A Minibinder Against an F-BAR Domain Protein from Adineta

The target is an F-BAR domain-containing protein from Adineta, and the sequence used here may be one domain of it.

Target sequence: MTEQFRDCFVGEKGYDALKKLMRSGNELCTDIAKCWQERYDVEIAYAKGLRKNSEAFQKLAGRSKGSLVEALTTVSTQTNNESEAHNLLANVLLNKISLPMKNLTDTQSKARKPVNKEN

Starting binder sequence, which serves as the template: GEDEEAAMRKENIPILRFLLKAFKKDAKSHEKQIEQGEKLVKEAEESDDEALKELLKFQKEIGKGKIKAGKIALKSSQIKIKSVKEGIEEDLNA

Here is the predicted structure of the unmutated complex.
Amino acid sequence: MTEQFRDCFVGEKGYDALKKLMRSGNELCTDIAKCWQERYDVEIAYAKGLRKNSEAFQKLAGRSKGSLVEALTTVSTQTNNESEAHNLLANVLLNKISLPMKNLTDTQSKARKPVNKEN
Amino acid sequence: GEDEEAAMRKENIPILRFLLKAFKKDAKSHEKQIEQGEKLVKEAEESDDEALKELLKFQKEIGKGKIKAGKIALKSSQIKIKSVKEGIEEDLNA
């Protein structure tokens, strides 16, 4: 299974380089924030797929008889709940990771440059 | 009639058992996601590197998100498992 955050920290040398870039507030941090934005897009698309899948299971429940009706209805309801879990993860990726990382880059750039405080 | 209902129950049992097996696998997958999130949080909390403070904060937030989403999904799988088990038991005891 993919371990995307571990992929972002490949080896001790990669970690040291990222550390230096975080202190400088430059292009790598912006690119990392963009990667998390892209993962947000993936999670949103997956959540939408799960909602469509939930609707499909509900239709199957309507064509079923006996014990399958309740089982497939439960599958439908819980697939929709899983969709909401992925919406929640997407929100974290955008609002708690990607956007703050972009803001950190802006803050680091201002701290390194002689910033005209009268601006 | 009753003969048709009994035939239906016998037909549904193998379908429900297949679903049960699939949802047990789903539950294990969600448990792994929770474990991955817990590892990310633990690794972030065990580091004292001041220079990495902001990166470790982001790693911790990713881990927390994976745990929360994984717990919701695991609970959903457990509810599916319970519903299918109840259906199997009902069909066997009818």

Every structure and every outcome described below is computed, and no experiment has yet tested any of them.

The first candidate carries two replacements in the binder, N12→Q in the first helix and L52→A in the loop between the helices. The predicted outcome of N12→Q with L52→A is a large loss of binding to the target. In the template, N12 hydrogen-bonds to the backbone of the target's K65 and rests against L68. Q12 keeps both contacts and adds hydrogen bonds to S67, while A52 shifts from a slight touch on the target's Y15 to contact with K19. Nearby, the binder's M8 loses G66 and I15 loses L68. The longer amide may disturb these neighbors, but the contacts do not account for so large a drop, and the two replacements are not separated. The template is not changed.

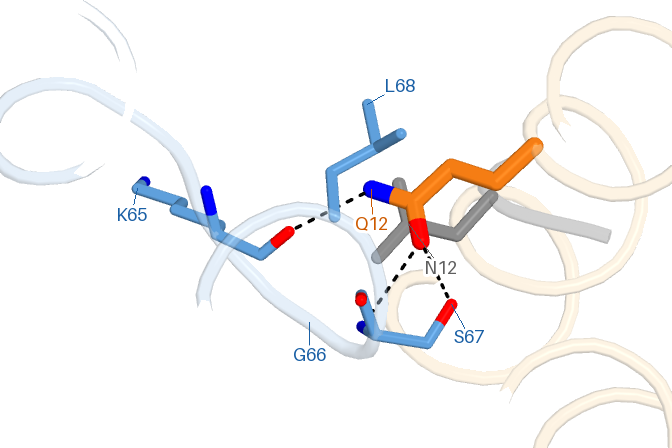
N12→Q in the binder, with the old side chain in gray, the new one in orange and the target's K65, G66, S67 and L68 in blue. Each close-up shows one of several predicted models, with close polar atoms joined by dashes; a bond that most other predictions lack is treated as absent in the text.

The next candidate changes two adjacent residues of the second helix, F58→Y and Q59→L. With F58→Y and Q59→L, the binder likely ranks far below the template. F58 sits against an apolar group on the target, I97, P100, M101 and L104, whereas Q59 has no lasting contact. For the double replacement the model finds no binding arrangement it can trust, so the new contacts cannot be read. Tyrosine adds a polar hydroxyl to a ring with greasy neighbors, which may be part of the trouble, though Q59→L could also contribute. The template is kept.

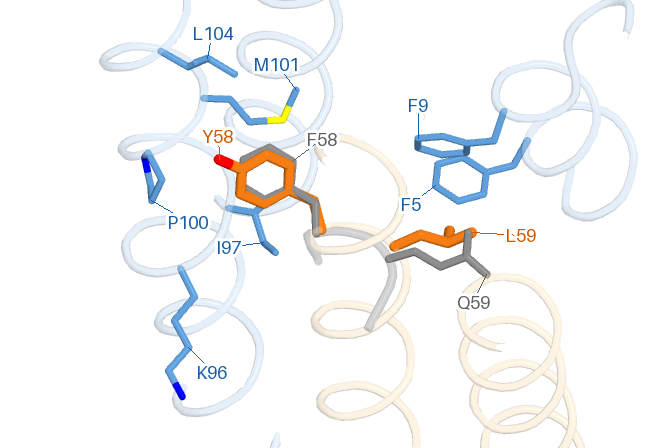
F58→Y and Q59→L in the binder, near the target's I97, P100, M101 and L104.

A single replacement follows in the first helix, L16→Q. Binding of the binder after L16→Q is predicted to be much worse than that of the template. L16 places an apolar side chain against the target's L68. Q16 gives up that contact and hydrogen-bonds to the neighboring S67 instead. With nothing else changed, the predicted loss belongs to this position, and a fair inference is that one polar contact does not repay the lost apolar one. L16 therefore remains.

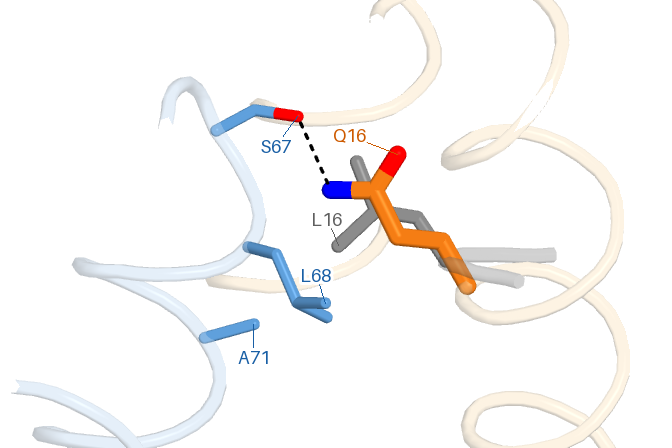
L16→Q in the binder, with the target's S67, L68 and A71.

Two replacements in the second helix come together next, E61→G and S77→A. If the binder takes on E61→G and S77→A, its engagement with the target will likely be severely impaired. In the template, E61 lies against the target's K96, a residue of opposite charge, and S77 only grazes E82. The model no longer settles on a reliable placement for the changed binder. Glycine removes the acidic side chain that faces K96, which may matter, but the pair does not show how much S77→A adds. Both original residues stay.

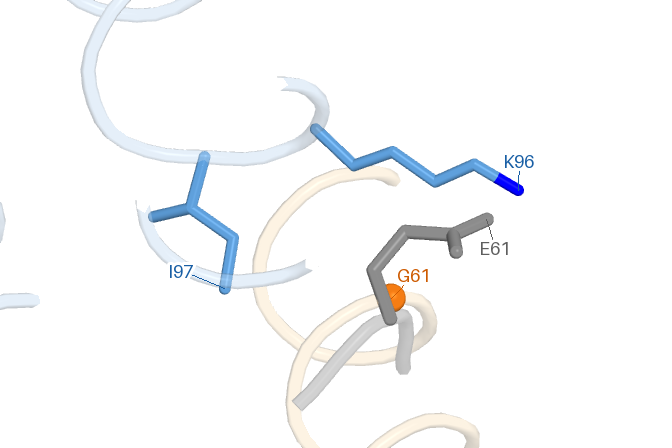
E61→G in the binder, with the target's K96 and I97.

The following candidate joins N12→E in the first helix to F58→Y in the second. N12→E with F58→Y may render the binder far less potent at binding the target than the template. N12 loses its hydrogen bond to the backbone of the target's K65, and E12 has only slight contact with K65, G66, S67 and L68. Y58 still meets I97 and M101 but no longer P100 or L104. Elsewhere, the binder's M8 loses G66, its E54 loses L104, and its K66 comes near the target's R39, which has the same charge. The weakened contacts at both positions fit the predicted loss, without dividing it between the two replacements. The template is unchanged.

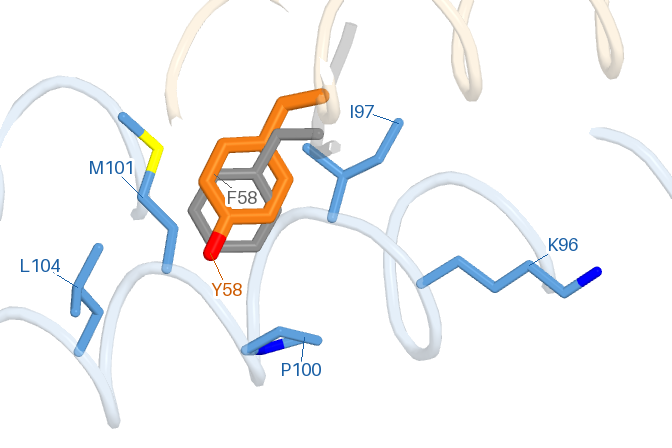
F58→Y in the binder, with the target's K96, I97, P100, M101 and L104.

Two more positions in the second helix change together, L56→T and K80→H. The predicted affinity for L56→T with K80→H is down, and by a wide margin. L56 has no lasting contact with the target. K80 is much busier: it lies along V75 and Q78 and forms a salt bridge with E82. No dependable arrangement emerges for the changed binder. Histidine is shorter than lysine and often uncharged, so it is probably a poorer partner for E82, although L56→T may also play a part. K80 and L56 are retained.

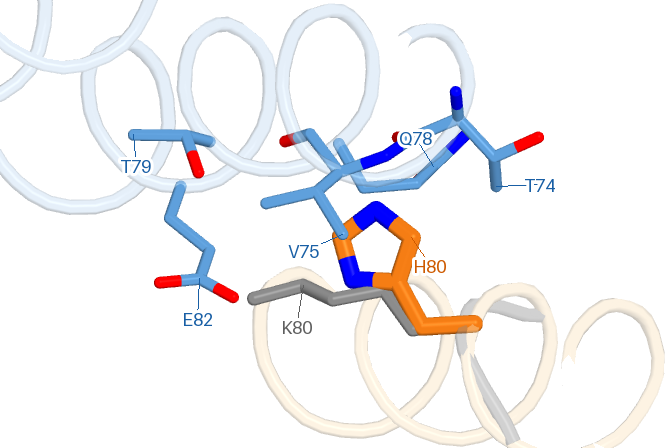
K80→H in the binder, laid onto the earlier design's pose, with the target's V75, Q78, T79 and E82.

The next candidate pairs E54→Y with F58→V, both in the second helix. The predicted outcome of E54→Y with F58→V is a large loss of binding to the target. E54 touches the target's L104, and F58 covers I97, P100, M101 and L104. Again the model offers no placement firm enough to describe. Valine is smaller than phenylalanine and lacks its ring, so it probably fills less of this apolar area. The new tyrosine at position 54 could be equally responsible, and neither replacement is carried forward.

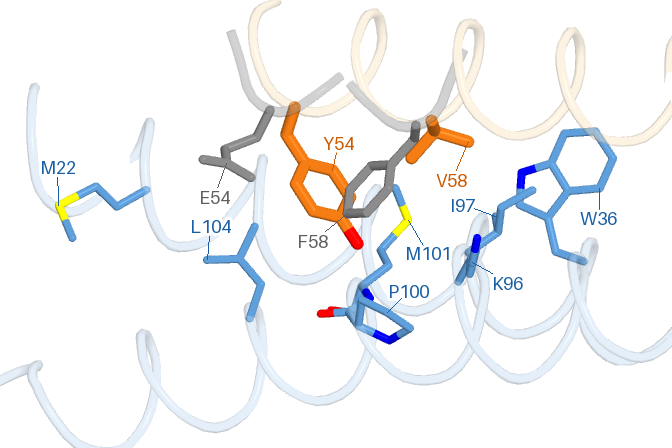
E54→Y and F58→V in the binder, near the target's I97, P100, M101 and L104.

Position 12 changes again, now as N12→D, alongside L52→A in the loop. With N12→D and L52→A, the binder likely ranks far below the template. D12 hydrogen-bonds to the backbone of the target's L68 rather than to that of K65, and it no longer rests against L68 as N12 does. A52 touches Y15 only slightly, much as L52 does. M8 loses its contact with G66, and the binder's D26 lies near the target's E82, an acid beside an acid. Exchanging a neutral amide for a negative charge appears to suit this position poorly, with the reservation that L52→A is present too. N12 and L52 remain.

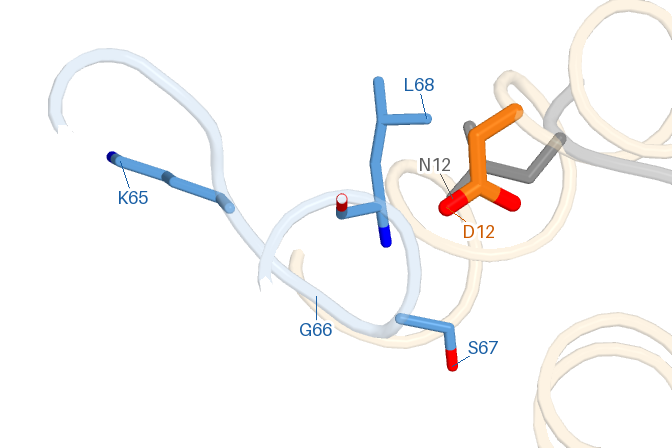
N12→D in the binder, with the target's K65, G66, S67 and L68.

Another pair in the second helix is Q59→P and S76→L. Binding of the binder after Q59→P and S76→L is predicted to be much worse than that of the template. Q59 makes no lasting contact, while S76 hydrogen-bonds to the target's Q78 and also lies against E82. The model cannot place this variant with confidence. Proline tends to disrupt a helix, which may be enough to upset the binder, but leucine also puts a larger apolar group beside two polar residues. The test cannot tell these apart, and the template stands.

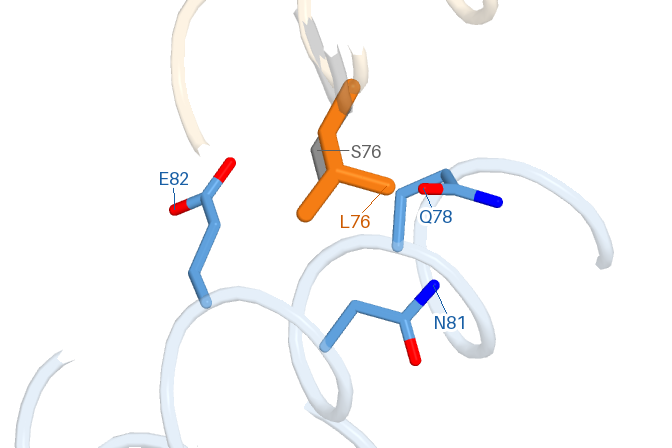
S76→L in the binder, laid onto the earlier design's pose, with the target's Q78, N81 and E82.

The next candidate has one replacement at the same position, S76→A. If the binder takes on S76→A, its engagement with the target will likely be enhanced. S76 loses its hydrogen bond to the target's Q78, but A76 still lies against Q78 and E82. Two contacts appear elsewhere: the binder's D49 forms a salt bridge with the target's R23, and K80 hydrogen-bonds to T79. The small methyl group seems to fit here without the hydroxyl, though how it relates to the new contacts is unclear. S76→A is carried forward, and the template now has A76.

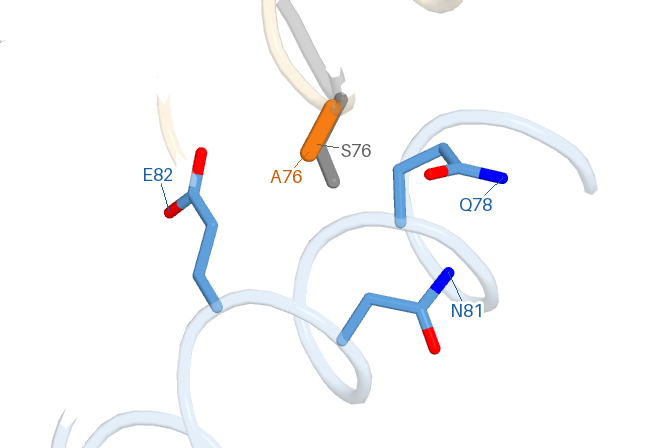
S76→A in the binder, with the target's Q78, N81 and E82.

Near the end of the second helix, the next candidate carries D91→Q alone. D91→Q may render the binder less potent at binding the target than the template. D91 hydrogen-bonds to the target's S67, but Q91 only grazes it. The neighboring E90 takes over a hydrogen bond to S67, while contacts in the first helix fall away: M8 loses K65, N12 loses its hydrogen bond to the K65 backbone, and I15 loses L68. The new bond from E90 apparently does not make up for these losses. D91 stays in the template.

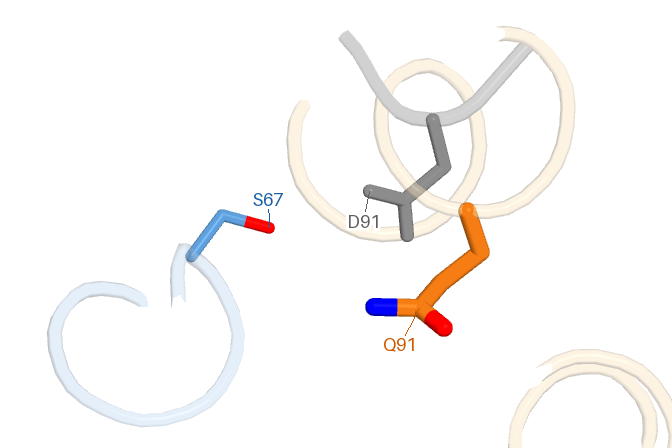
D91→Q in the binder, with the target's S67.

Two replacements in the second helix follow, Q59→K and I72→V. The predicted affinity for Q59→K with I72→V is sharply down. Q59 now has a slight touch on the target's Y15, and I72 rests against A85. The variant has no trustworthy arrangement on the target. Valine is one carbon smaller than isoleucine and may reach A85 less well, but lysine also brings a new charge at position 59. The cause remains open, and both replacements are set aside.

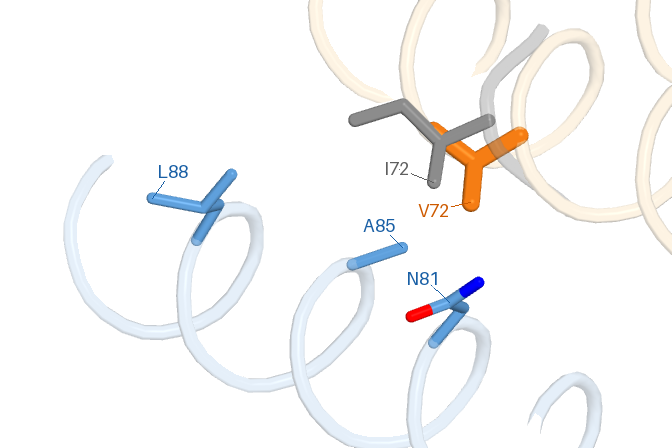
I72→V in the binder, with the target's N81, A85 and L88.

The next pair, also in the second helix, is A73→T and S83→A. The predicted outcome of A73→T with S83→A is a gain in binding to the target. A73 hardly meets the target's E82, whereas T73 lies against it. S83 hydrogen-bonds to T74 and also rests on it; A83 keeps the second contact without the first. The larger threonine offers a plausible reason for the predicted gain, but the replacements are tested only together, so neither can claim it. Both enter the template.

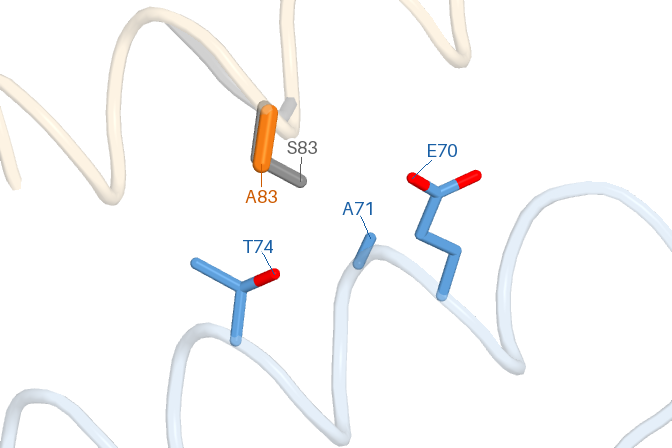
S83→A in the binder, with the target's E70, A71 and T74.

The next candidate makes one replacement midway along the second helix, G65→M. With G65→M, the binder likely ranks far below the template. G65 lies close to the target's L89 and V92 with only slight contact. M65 gains broad apolar contact with L89, V92 and L93, yet E61 loses K96 and A69 loses A85. Methionine is much bulkier than glycine, so it may push the neighboring residues out of place. G65 is kept.

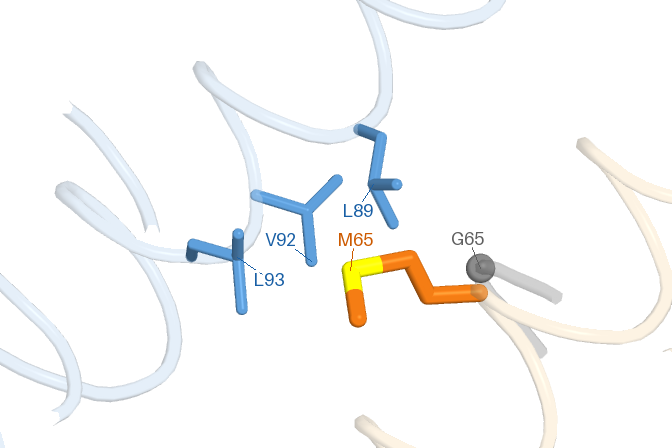
G65→M in the binder, with the target's L89, V92 and L93.

Two first-helix positions change in the next candidate, I15→H and S29→T. Binding of the binder after I15→H and S29→T is predicted to be worse than that of the template. I15 places its apolar side chain against the target's L68, and H15 has no lasting contact there. Position 29 has none before or after. M8 also loses G66, N12 its hydrogen bond to the K65 backbone, and E61 its contact with K96. The more polar histidine seems a poor match for L68, although S29→T cannot be excluded as a contributor. The template does not change.

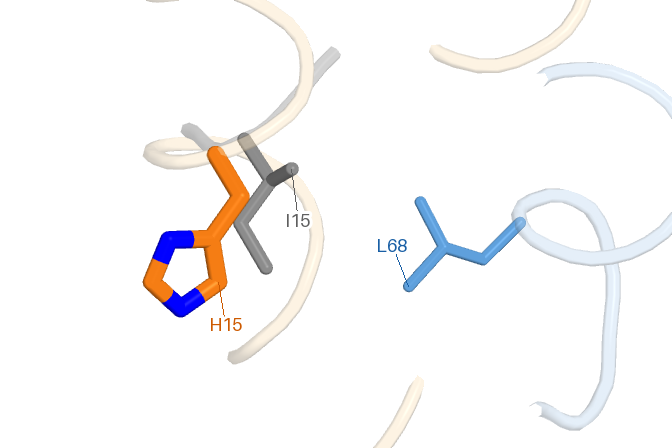
I15→H in the binder, with the target's L68.

The next candidate returns to position 16 with L16→V and adds A76→G in the second helix. If the binder takes on L16→V and A76→G, its engagement with the target will likely be severely impaired. L16 touches the target's L68, and A76 touches Q78 and E82. No reliable placement is found for the variant, so its contacts are unknown. Both replacements shrink a side chain at the interface, which may weaken the binder's hold, but their shares cannot be separated. L16 and A76 stay.

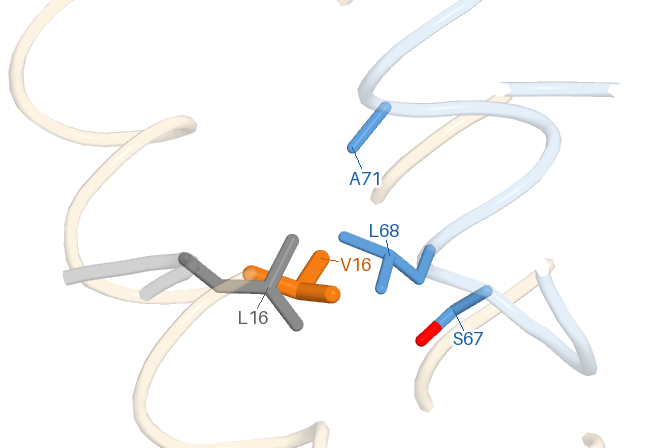
L16→V in the binder, with the target's S67, L68 and A71.

E43→R, in the first helix, is now combined with A83→M in the second. E43→R with A83→M may render the binder far less potent at binding the target than the template. Position 43 has no lasting contact with either residue. A83 rests against the target's T74, and M83 keeps this while adding E70. The binder's K80 loses its hydrogen bond to T79. The bulk of methionine may be unwelcome at position 83, but the charge reversal at position 43 is a second possible cause. Neither replacement is accepted.

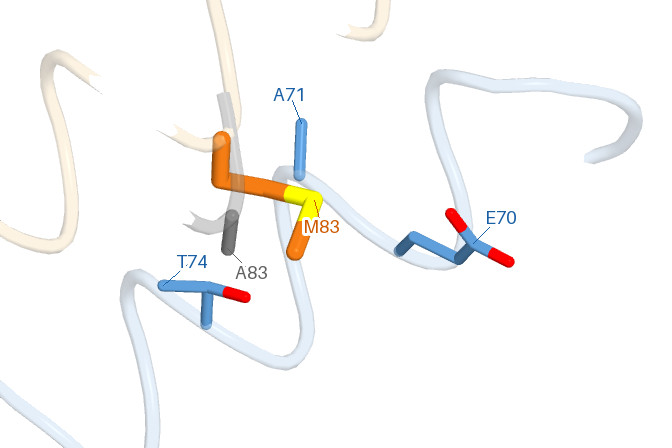
A83→M in the binder, with the target's E70, A71 and T74.

Two positions of the second helix change next, S77→G and D91→H. The predicted affinity for S77→G with D91→H is well down. D91 and H91 both hydrogen-bond to the target's S67, and position 77 only grazes E82 before and after. The visible differences lie elsewhere: K80 loses its hydrogen bond to T79, and the binder's K66 comes near the target's R39, positive beside positive. Glycine may loosen the helix, but the contacts leave much of the result unexplained. The template keeps S77 and D91.

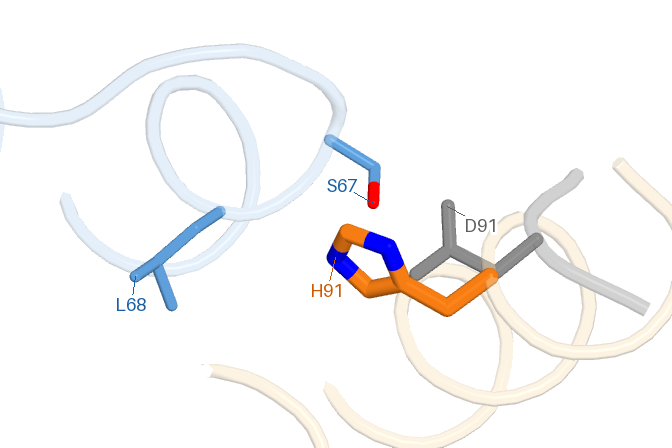
D91→H in the binder, with the target's S67 and L68.

The next candidate combines F23→P in the first helix with I62→L in the second. The predicted outcome of F23→P with I62→L is a gain in binding to the target. F23 touches the target's V75, and P23 has no lasting contact. L62 meets the same two residues as I62, W36 and I97, as expected for side chains of equal size and similar character. The binder's L19 gains contact with the target's L72, while D26 comes near E82, an unfavorable pairing of like charges. The new apolar contact from L19 may help, but the contacts do not fully explain the predicted gain or assign it to one replacement. Both are carried into the template.

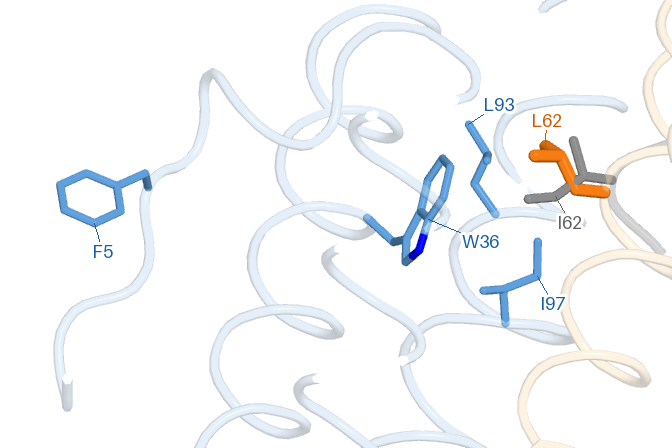
I62→L in the binder, with the target's F5, W36, L93 and I97.

This template is the overall best, and it is predicted to bind far better than the starting design. It differs from that design by F23→P, I62→L, A73→T, S76→A and S83→A.

Final binder sequence: GEDEEAAMRKENIPILRFLLKAPKKDAKSHEKQIEQGEKLVKEAEESDDEALKELLKFQKELGKGKIKAGKITLKASQIKIKAVKEGIEEDLNA

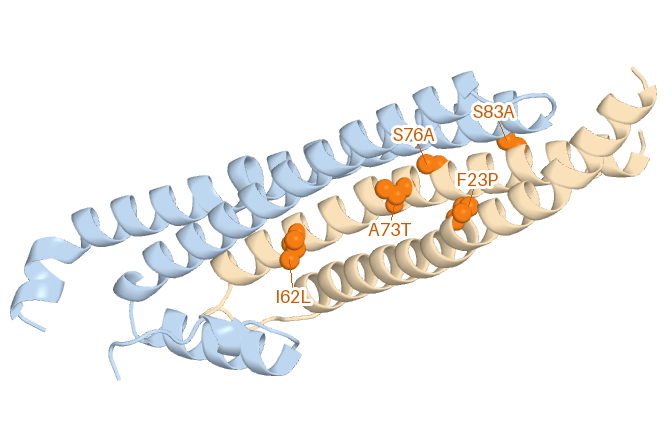
The whole final complex, with the target in pale blue, the binder in pale orange and the side chains that differ from the start as orange spheres.

Taken together, the predictions favor a binder that matches this target's apolar patches with apolar side chains and its charged residues with opposite charges. At the target's L68, positions 15 and 16 of the binder favor isoleucine and leucine. The evidence is clearest for L16, where glutamine alone brings a large predicted loss; valine there and histidine at position 15 are tested only in company. Around I97, P100 and M101, phenylalanine at position 58 is the safest choice, since tyrosine and valine appear only in candidates predicted to do far worse, always with a second replacement. Leucine at position 62 suits W36 and I97.

Polar positions look equally particular. N12 reaches the K65 backbone, and none of glutamine, glutamate or aspartate is predicted to improve on it, though each is tested in a pair. D91, which bonds to S67, is predicted to serve better than glutamine. E61 opposite K96 and K80 opposite E82 are sensible charge matches, with support only from paired replacements.

Where the second helix runs close to the target, small residues are favored. Alanine at position 76 is a predicted gain by itself, and alanine at position 83 belongs to a pair with a predicted gain. Methionine at position 65 is predicted to be harmful on its own despite its added contacts, and methionine at position 83 falls in a pair with a large predicted loss. Threonine at position 73 is compatible with E82. The things to avoid are polar replacements facing L68, extra bulk at position 65, and the assumption that one more contact must raise the predicted affinity.